# Antibody Fv designs against Phage Tail Protein X

The target is bacterial Phage Tail Protein X: MEDKYTTILGDTWDLIAYKVYGNSKAIKKIIASNERYAGTYVFEAGIVLSIPPAEEGGVIQNENIAPWRR

The starting Fv, numbered sequentially along each chain: VH: QVQLQQSGDDLVKPGASVKLSCKASGYDLINFLSDWIKQRPGQGLEWIGRILPLLDKIYYNEIFKGKATLTVDISSSTAYIQLSSLSSEDSAVYFCARNGPQTGFIAYWGQGTSVTVSS VL: DIQMTQSPASLSASVGETVTITCRTSGDVKNGLAWYQQKQGKSPQLLVYNVNNLADGVPSRFSGSGSVTQYTLKISSLQPEDFGNYYCQHDGNKFATFGGGTKVEIK

Backbone model:
């Protein structure tokens, strides 16, 4: 179950991550739930993004997942 | 100006393979979704799959796994679909498409390539 | 995987009429719902995204609504250029699915 964030003019991924999680390094997690916007540099107002929970239940314990490249 | 220019129509034999191209201009292909959509004559739209080069992700509609292979060539700004083991059911128009940067939904479409599989 | 059921399959209407097309989904698609128009022999064009947002250049006589599993495209005061095929689409970020389509014909 994910919360939502509605963008304002000038939002960027790192600013959004800071606003919703309190730190900008959680960008990868938000992008993974909003892949159709992955390449957006600067948002217009009114785009609704899905915000996954800061800590999802059941941590995947496979270190091979750490490289997100695939 | 965003443009998606697709390769010319093909007439192919059953059992063969064909590779269709979609040349992107006016944007950097790596940053956007590239979708492929099939439409048989007089029929609706079928989503085949999408490739997101930025994240190295490829997603297929289950019914097209083994039939379709999506690739991109960033240096030539071209997306490809390869269709294998062609049969009459593969005769269709194939569209490539790209998402809008603010809408996030498919918004820019190529002109379509007609593939005809003859007996 | 979300299944899309679009109705009606076809309808006939006169210029000036209001028509409604319905899309039912097998699960909650949230904001991942769009509508496309395709005229004969042409590529589809985005009309509505995120359920109820008009794409750039789309006339205000088009409107989208709905929630959870039932979504509607309304075309008020049909114009001659509105006749053609309409498709709903679910886009879940990774996977997408189109509805079966609705042909809107002139009466």
């Amino acid at each position: 179950m994910e919360d939502k964030y509605t963008t304002i003019l000038g939002d960027t991924w790192d600013l959004i991550a800071y606003k919703v999680y309190g730190n900008s390094k959680a960008i990868k997690k938000i992008i993974a739930s909003n892949e159709r916007y992955a390449g957006t540099y600067v948002f217009e107002a009114g785009i609704v993004l899905s915000i996954p929970p800061a800590e999802e239940g059941g941590v995947i314990q496979n270190e091979n997942i750490a490289p997100w490249r695939r | 100006q965003v443009q998606l220019q697709q390769s010319g129509d093909d007439l192919v034999k059953p059992g063969a393979s064909v590779k269709l191209s979609c040349k992107a201009s006016g944007y950097d292909l790596i940053n956007f979704l590239s979708d492929w959509i099939k439409q048989r004559p007089g029929q609706g739209l079928e989503w085949i799959g999408r490739i997101l080069p930025l994240l190295d992700k490829i997603y297929y509609n289950e019914i097209f796994k083994g039939k379709a292979t999506l690739t991109v060539d960033i240096s030539s700004s071209t997306a490809y679909i390869q269709l294998s083991s062609l049969s009459s059911e593969d005769s269709a128009v194939y569209f490539c498409a790209r998402n809008g940067p603010q809408t996030g939904f498919i918004a820019y479409w190529g002109q379509g390539t007609s593939v005809t599989v003859s007996s | 995987d979300i299944q899309m059921t679009q109705s009606p399959a076809s309808l006939s209407a006169s210029v000036g009429e209001t028509v409604t097309i319905t899309c039912r989904t097998s699960g909650d698609v949230k904001n991942g719902l769009a509508w496309y128009q395709q005229k004969q022999g042409k590529s589809p064009q985005l009309l509505v995204y995120n359920v109820n947002n008009l794409a750039d250049g789309v006339p205000s006589r088009f409107s989208g609504s709905g929630s959870v599993t039932q979504y509607t495209l309304k075309i008020s005061s049909l114009q001659p250029e509105d006749f053609g095929n309409y498709y709903c689409q679910h886009d879940g970020n990774k996977f997408a699915t189109f509805g079966g389509g609705t042909k809107v014909e002139i009466k």

All structures and binding outcomes here are predictions from modelled complexes, not measurements.

Design 1. VH L55Y + VH T103M + VL N93Y makes the modelled interaction much weaker. Originally, VH Leu55 rests against target Glu35, the backbone of VH Thr103 hydrogen-bonds to target Tyr37, and VL Asn93 bonds to the backbone of target Glu35 and Arg36. The variant cannot be placed reliably, so its new contacts are unknown, though larger side chains may crowd these sites. The starting Fv remains the working design, the basis for the next comparison.

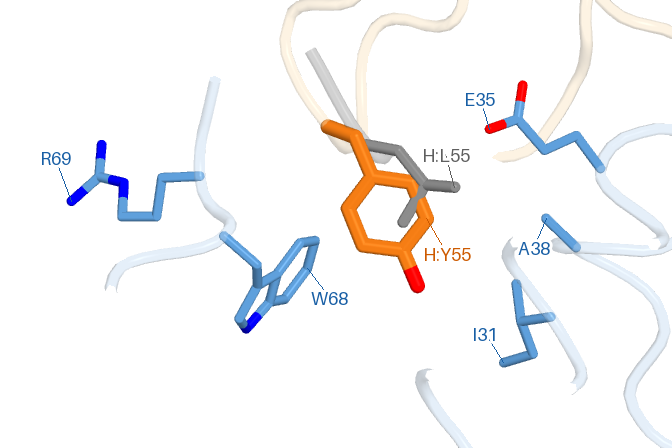
VH L55Y is laid onto the earlier pose near target Ile31, Glu35 and Ala38, with the old side chain gray, the new one orange and target residues blue. The close-ups each come from a single predicted structure, whose polar contacts are dashed; the text follows the consensus of the predictions, so the two can differ.

Design 2. VH G104T is computed to be strongly unfavorable and is dropped. Gly104, in CDR-H3, only grazes target Arg36 and Tyr37, yet threonine here leaves the complex without a dependable model. Glycine takes up little room and allows unusual backbone angles, and the loop may need either property.

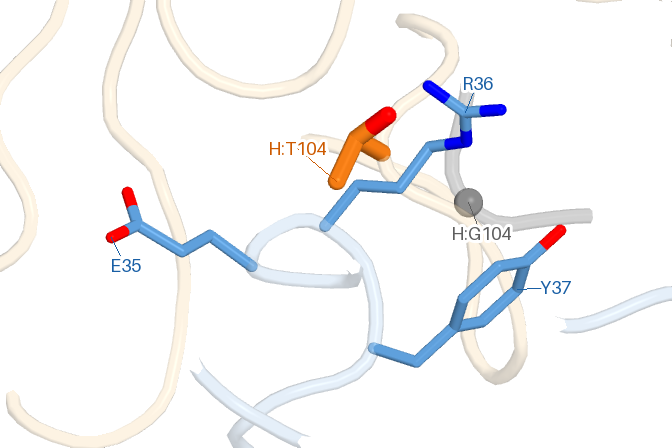
VH G104T is overlaid on the earlier pose beside target Glu35, Arg36 and Tyr37.

Design 3. VH L55W + VH Q102R underperforms in silico. Tryptophan replaces the leucine next to target Glu35, and arginine replaces a glutamine that hydrogen-bonds to the backbone of target Val42 and Glu44. Arginine might be expected to pair with Glu44, but the placement is too uncertain to show this. Neither substitution is kept.

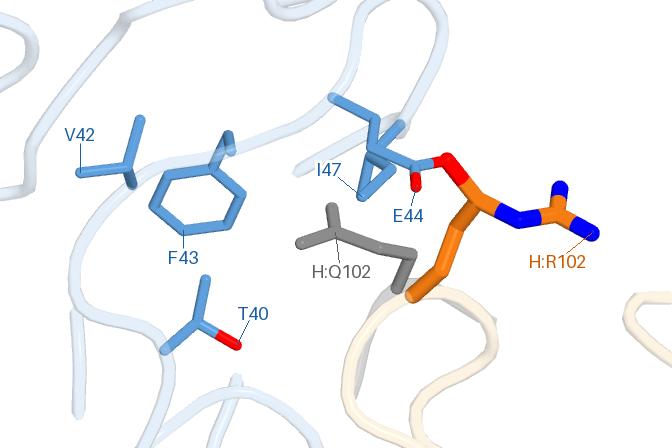
VH Q102R is shown with target Val42, Phe43 and Glu44.

Design 4. VH L33A + VH G104P + VL N93P is far inferior by the score and is discarded. All three original residues lie against or near target Arg36, and no trustworthy arrangement emerges without them. Alanine shortens the nonpolar support from Leu33, while the prolines restrict both CDR3 backbones and remove the amide of Asn93. Any of these could be responsible.

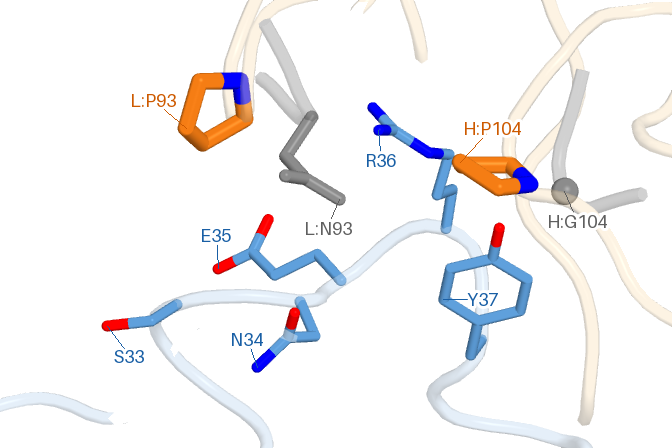
VL N93P and VH G104P are laid onto the earlier pose around target Asn34 to Tyr37.

Design 5. With VH N31Y + L54F + P101F + Q102V, the modelled interaction gets weaker. Tyr31 makes a backbone hydrogen bond with target Gly39, and Phe54 meets target Lys28 where leucine met Ala38. Phe101 keeps the backbone bond to target Thr40 and leans on Thr40 and Tyr41. Val102 still touches target Glu44 but cannot make the glutamine's hydrogen bonds, a loss that may outweigh the added packing. The working design is unchanged.

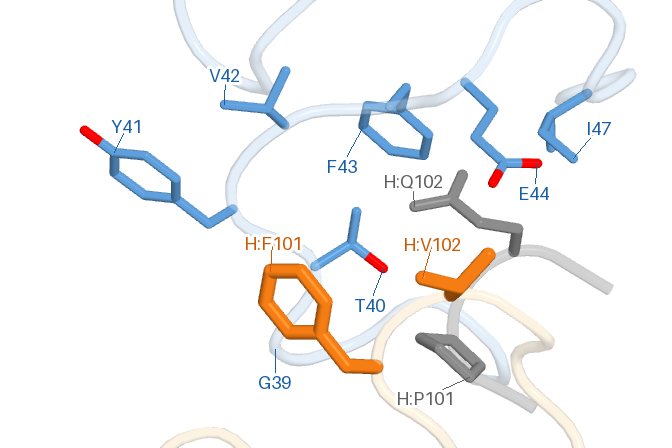
VH Q102V and P101F appear alongside target Thr40 to Glu44.

Design 6. VH Y59I + N99Y + T103D is computed to be unfavorable and is set aside. Ile59 gives up the tyrosine's hydrogen bond to target Glu35. Tyr99 lies against target Arg36 without the asparagine's bond to its backbone, and Asp103 loses the bond to target Tyr37. VH Lys57 gains a salt bridge to Glu35, which apparently does not make up for these losses.

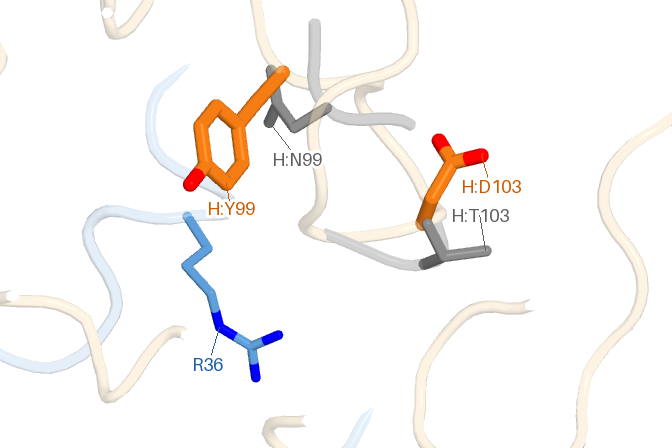
VH N99Y and T103D are drawn with target Arg36.

Design 7. VH G104Y + VL K94I underperforms badly in silico and is not kept. Gly104 skims target Arg36 and Tyr37, and Lys94 skims target Ala32 and Glu35. The variant has no reliable placement. Given design 2, replacing the glycine could explain this, although removing a positive charge near Glu35 may also matter.

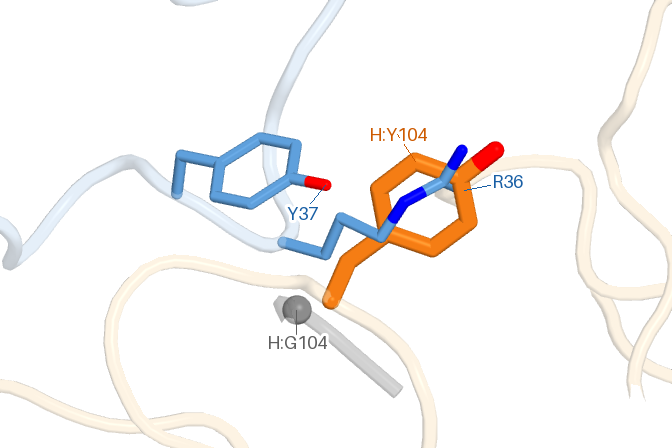
VH G104Y is superimposed on the earlier pose next to target Arg36 and Tyr37.

Design 8. For VH L54T + L55F + G104A, the modelled interaction is much weaker, and the working design stands. The two CDR-H2 leucines had covered target Ala38 and Glu35, and where their replacements sit is uncertain. Even alanine may be too much at position 104, but the accompanying substitutions prevent that conclusion.

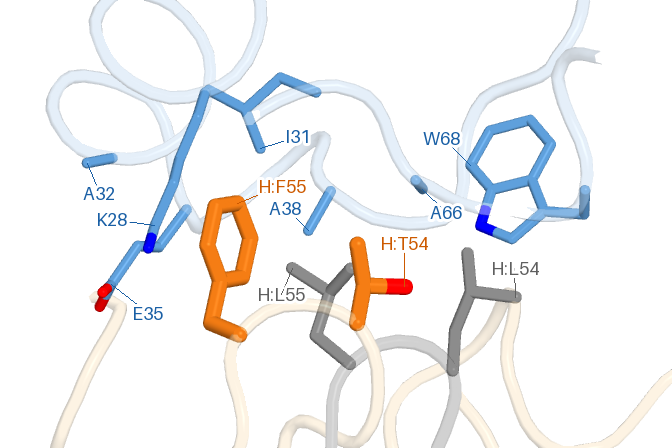
VH L55F and L54T are shown near target Lys28, Ile31, Glu35 and Ala38.

Design 9. VH G104W is far inferior by the score and is rejected. Tryptophan could in principle stack against target Arg36 or Tyr37, but no credible complex forms in the model. Together with design 2, this suggests that the glycine's sparse contacts do not signal free space.

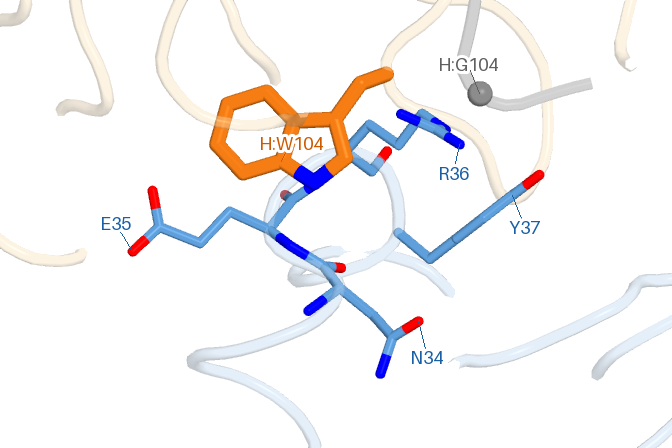
VH G104W is laid onto the earlier pose beside target Asn34 to Tyr37.

Design 10. VH P101Q outperforms the working design in silico. Glutamine preserves the proline's backbone hydrogen bond to target Thr40, settles against that residue and adds a bond to the backbone of target Gly39. A flexible amide seems to suit the exposed peptide groups of this target loop. This becomes the working design.

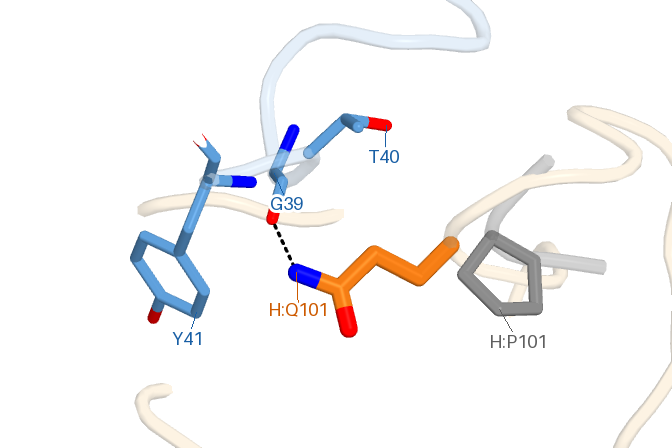
VH P101Q is shown with target Gly39, Thr40 and Tyr41.

Design 11. VH F32Y + L52N + N99Y is computed to be favorable and is carried forward. Tyr32 loses the phenylalanine's contact with target Gly39. Asn52 trades nonpolar packing for a hydrogen bond to the backbone of target Glu35. Tyr99 keeps a bond to the backbone of target Arg36 and adds ring contact with Arg36 and Tyr37. These gains may offset some lost contacts at VH Gln101 and Gln102. N99Y also appeared in design 6, so its value cannot be judged apart from its companions.

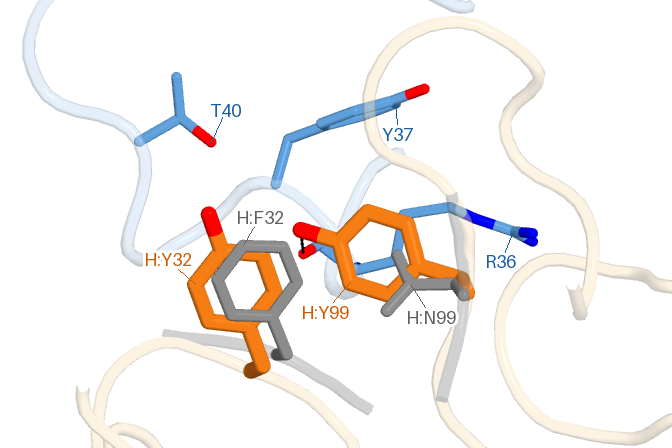
VH N99Y and F32Y are drawn with target Arg36, Tyr37 and Thr40, the old binder laid onto the new pose.

Design 12. VH N31L + VH L55H + VL D91I + VL G92T weakens the modelled interaction sharply and is dropped. Asn31 had hydrogen-bonded to target Tyr41, and Leu55 had touched target Glu35 and Ala38. In CDR-L3, Asp91 formed a salt bridge with target Arg36, which the Gly92 backbone also held. Removing the arginine's charge partner is a plausible cause, but the variant's position is too doubtful to tell.

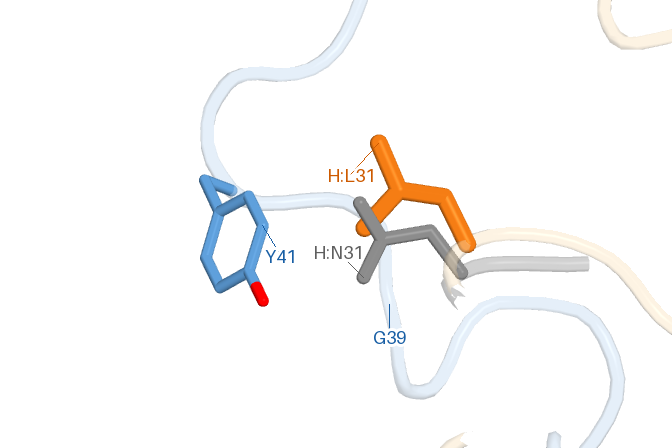
VH N31L is overlaid on the earlier pose near target Gly39 and Tyr41.

Design 13. VH N52A + L55N + Y99I is computed to be highly unfavorable. Alanine and isoleucine lack the polar groups that Asn52 and Tyr99 offered the backbone of target Glu35 and Arg36, while Asn55 makes a nonpolar contact site polar. No dependable structure separates these effects. Design 11 remains the working design.

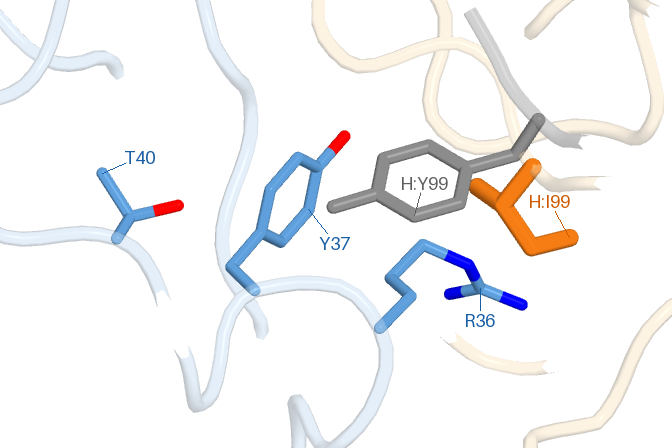
VH Y99I is shown with target Arg36, Tyr37 and Thr40.

Design 14. VH Y32F + K57S + Y99N + Q101P is superior by the score and becomes the working design. Three substitutions restore starting residues, and the Fv shifts on the target. Phe32 regains target Gly39, Asn99 hydrogen-bonds to the backbone of target Arg36 and Ala38, and Pro101 rests on target Gly39 and Thr40. Ser57 replaces the lysine's salt bridge to target Glu35 with a hydrogen bond, and VH Asn52 also bonds to that glutamate. Only L52N and K57S now differ from the start, suggesting that CDR-H2 influences which residues suit CDR-H3.

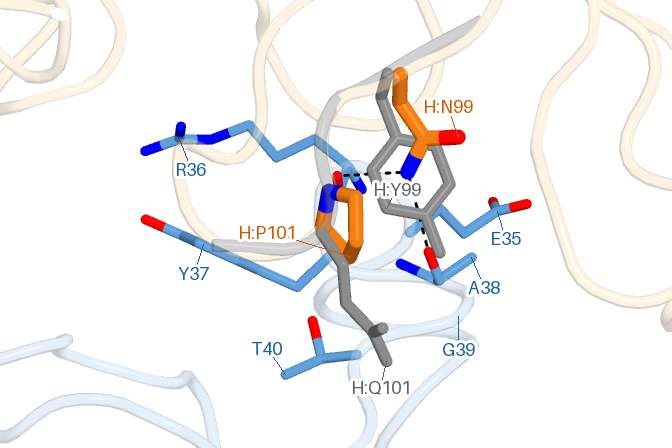
VH Y99N and Q101P appear with target Glu35 to Thr40, the old binder laid onto the new pose.

Design 15. VH L54I + VL G32A leaves the modelled interaction essentially unchanged. Ile54 touches target Ile31 and Ala38 where leucine touched Lys28, and Ala32, like the glycine, only brushes target Arg36. VH Gln102 gains contact with target Glu44, while VH Ser57 loses its bond to Glu35. The exchanges seem to cancel, and neither substitution is kept.

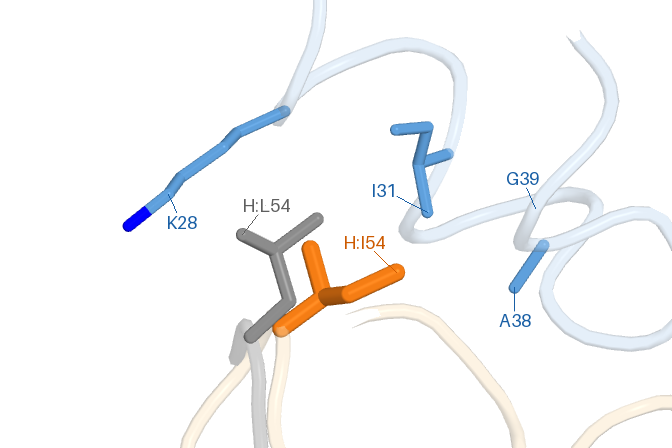
VH L54I is drawn among target Lys28, Ile31 and Ala38.

Design 16. VH T103V + VL N93V is strongly inferior by the score and is discarded. Val103 gains packing and a backbone hydrogen bond with target Arg36. Val93 stays against target Glu35 and Arg36 but cannot bond to their backbone as asparagine did. VH Phe105 also loses Arg36, and VL Asn50 loses its bonds to Arg36 and target Tyr37. Nonpolar contact appears to be a poor substitute for this polar network.

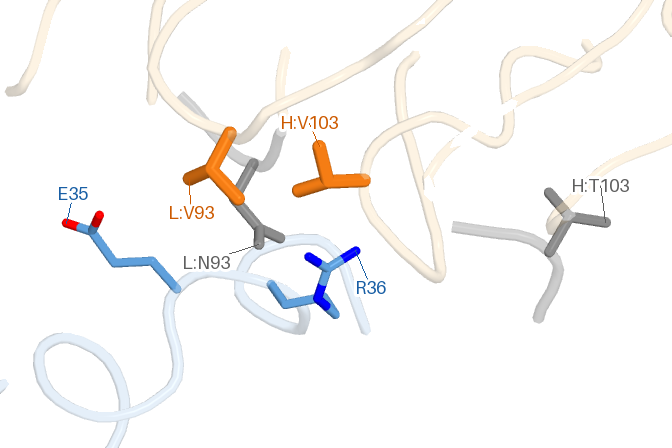
VL N93V and VH T103V are shown with target Glu35 and Arg36, the old binder laid onto the new pose.

Design 17. With VH N52Y + Y59W, the modelled interaction gets stronger, and both substitutions are kept. Tyr52 spreads across target Ile31, Glu35 and Ala38, while Trp59 lies against Glu35. Hydrogen bonds from VH positions 52, 57 and 59 to that glutamate disappear, but VL Lys94 now contacts it. The rings probably cover the nonpolar surface more fully, leaving the lysine to pair with the charge.

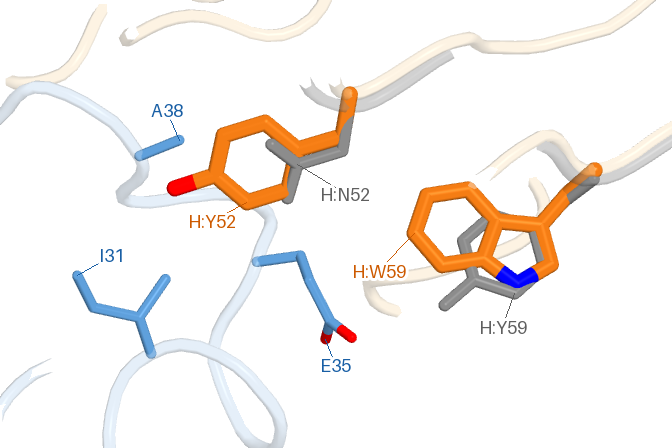
VH N52Y and Y59W are shown with target Ile31, Glu35 and Ala38.

Design 17 is the best overall. It differs from the start by VH L52Y + K57S + Y59W, has a confidently modelled interface and is predicted to bind far better.

Its sequence is: VH: QVQLQQSGDDLVKPGASVKLSCKASGYDLINFLSDWIKQRPGQGLEWIGRIYPLLDSIWYNEIFKGKATLTVDISSSTAYIQLSSLSSEDSAVYFCARNGPQTGFIAYWGQGTSVTVSS VL: DIQMTQSPASLSASVGETVTITCRTSGDVKNGLAWYQQKQGKSPQLLVYNVNNLADGVPSRFSGSGSVTQYTLKISSLQPEDFGNYYCQHDGNKFATFGGGTKVEIK

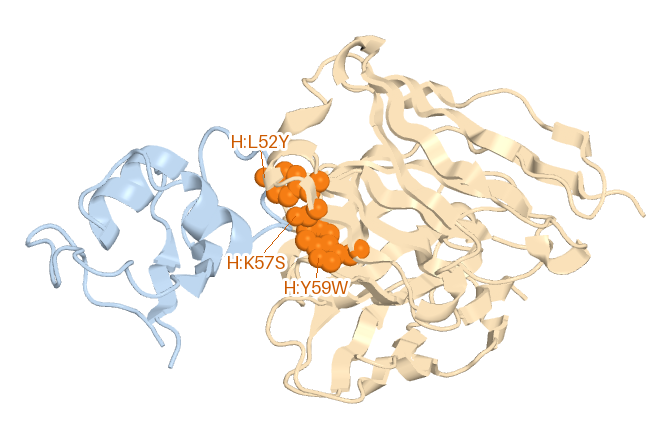
The whole final complex is shown with the target pale blue, the binder pale orange and side chains that differ from the start as orange spheres.

The predictions favor a binder centered on the target loop from Asn34 to Thr40. Around target Arg36, they favor the small polar residues VL Asn50, Asp91 and Asn93, with nonpolar support from VH Leu33 and Phe105. The loop's backbone suits amide side chains, supplied by VL Asn93 and VH Asn99. Target Gly39 and Thr40 are covered by VH Phe32 and Pro101, although glutamine at 101 was favored in the starting context.

Around target Glu35, the predictions favor aromatic rings at VH 52 and 59, tested together, with serine at VH 57 and a salt bridge from VL Lys94. VH Leu54 and Leu55 extend nonpolar contact to the helix carrying target Lys28 and Ala32.

The clearest thing to avoid is replacing VH Gly104, since every variant doing so is predicted to be far weaker, including two single substitutions. Replacing VH Leu55, VH Thr103 or VL Asn93 is also consistently disfavored, though each was changed only in combination.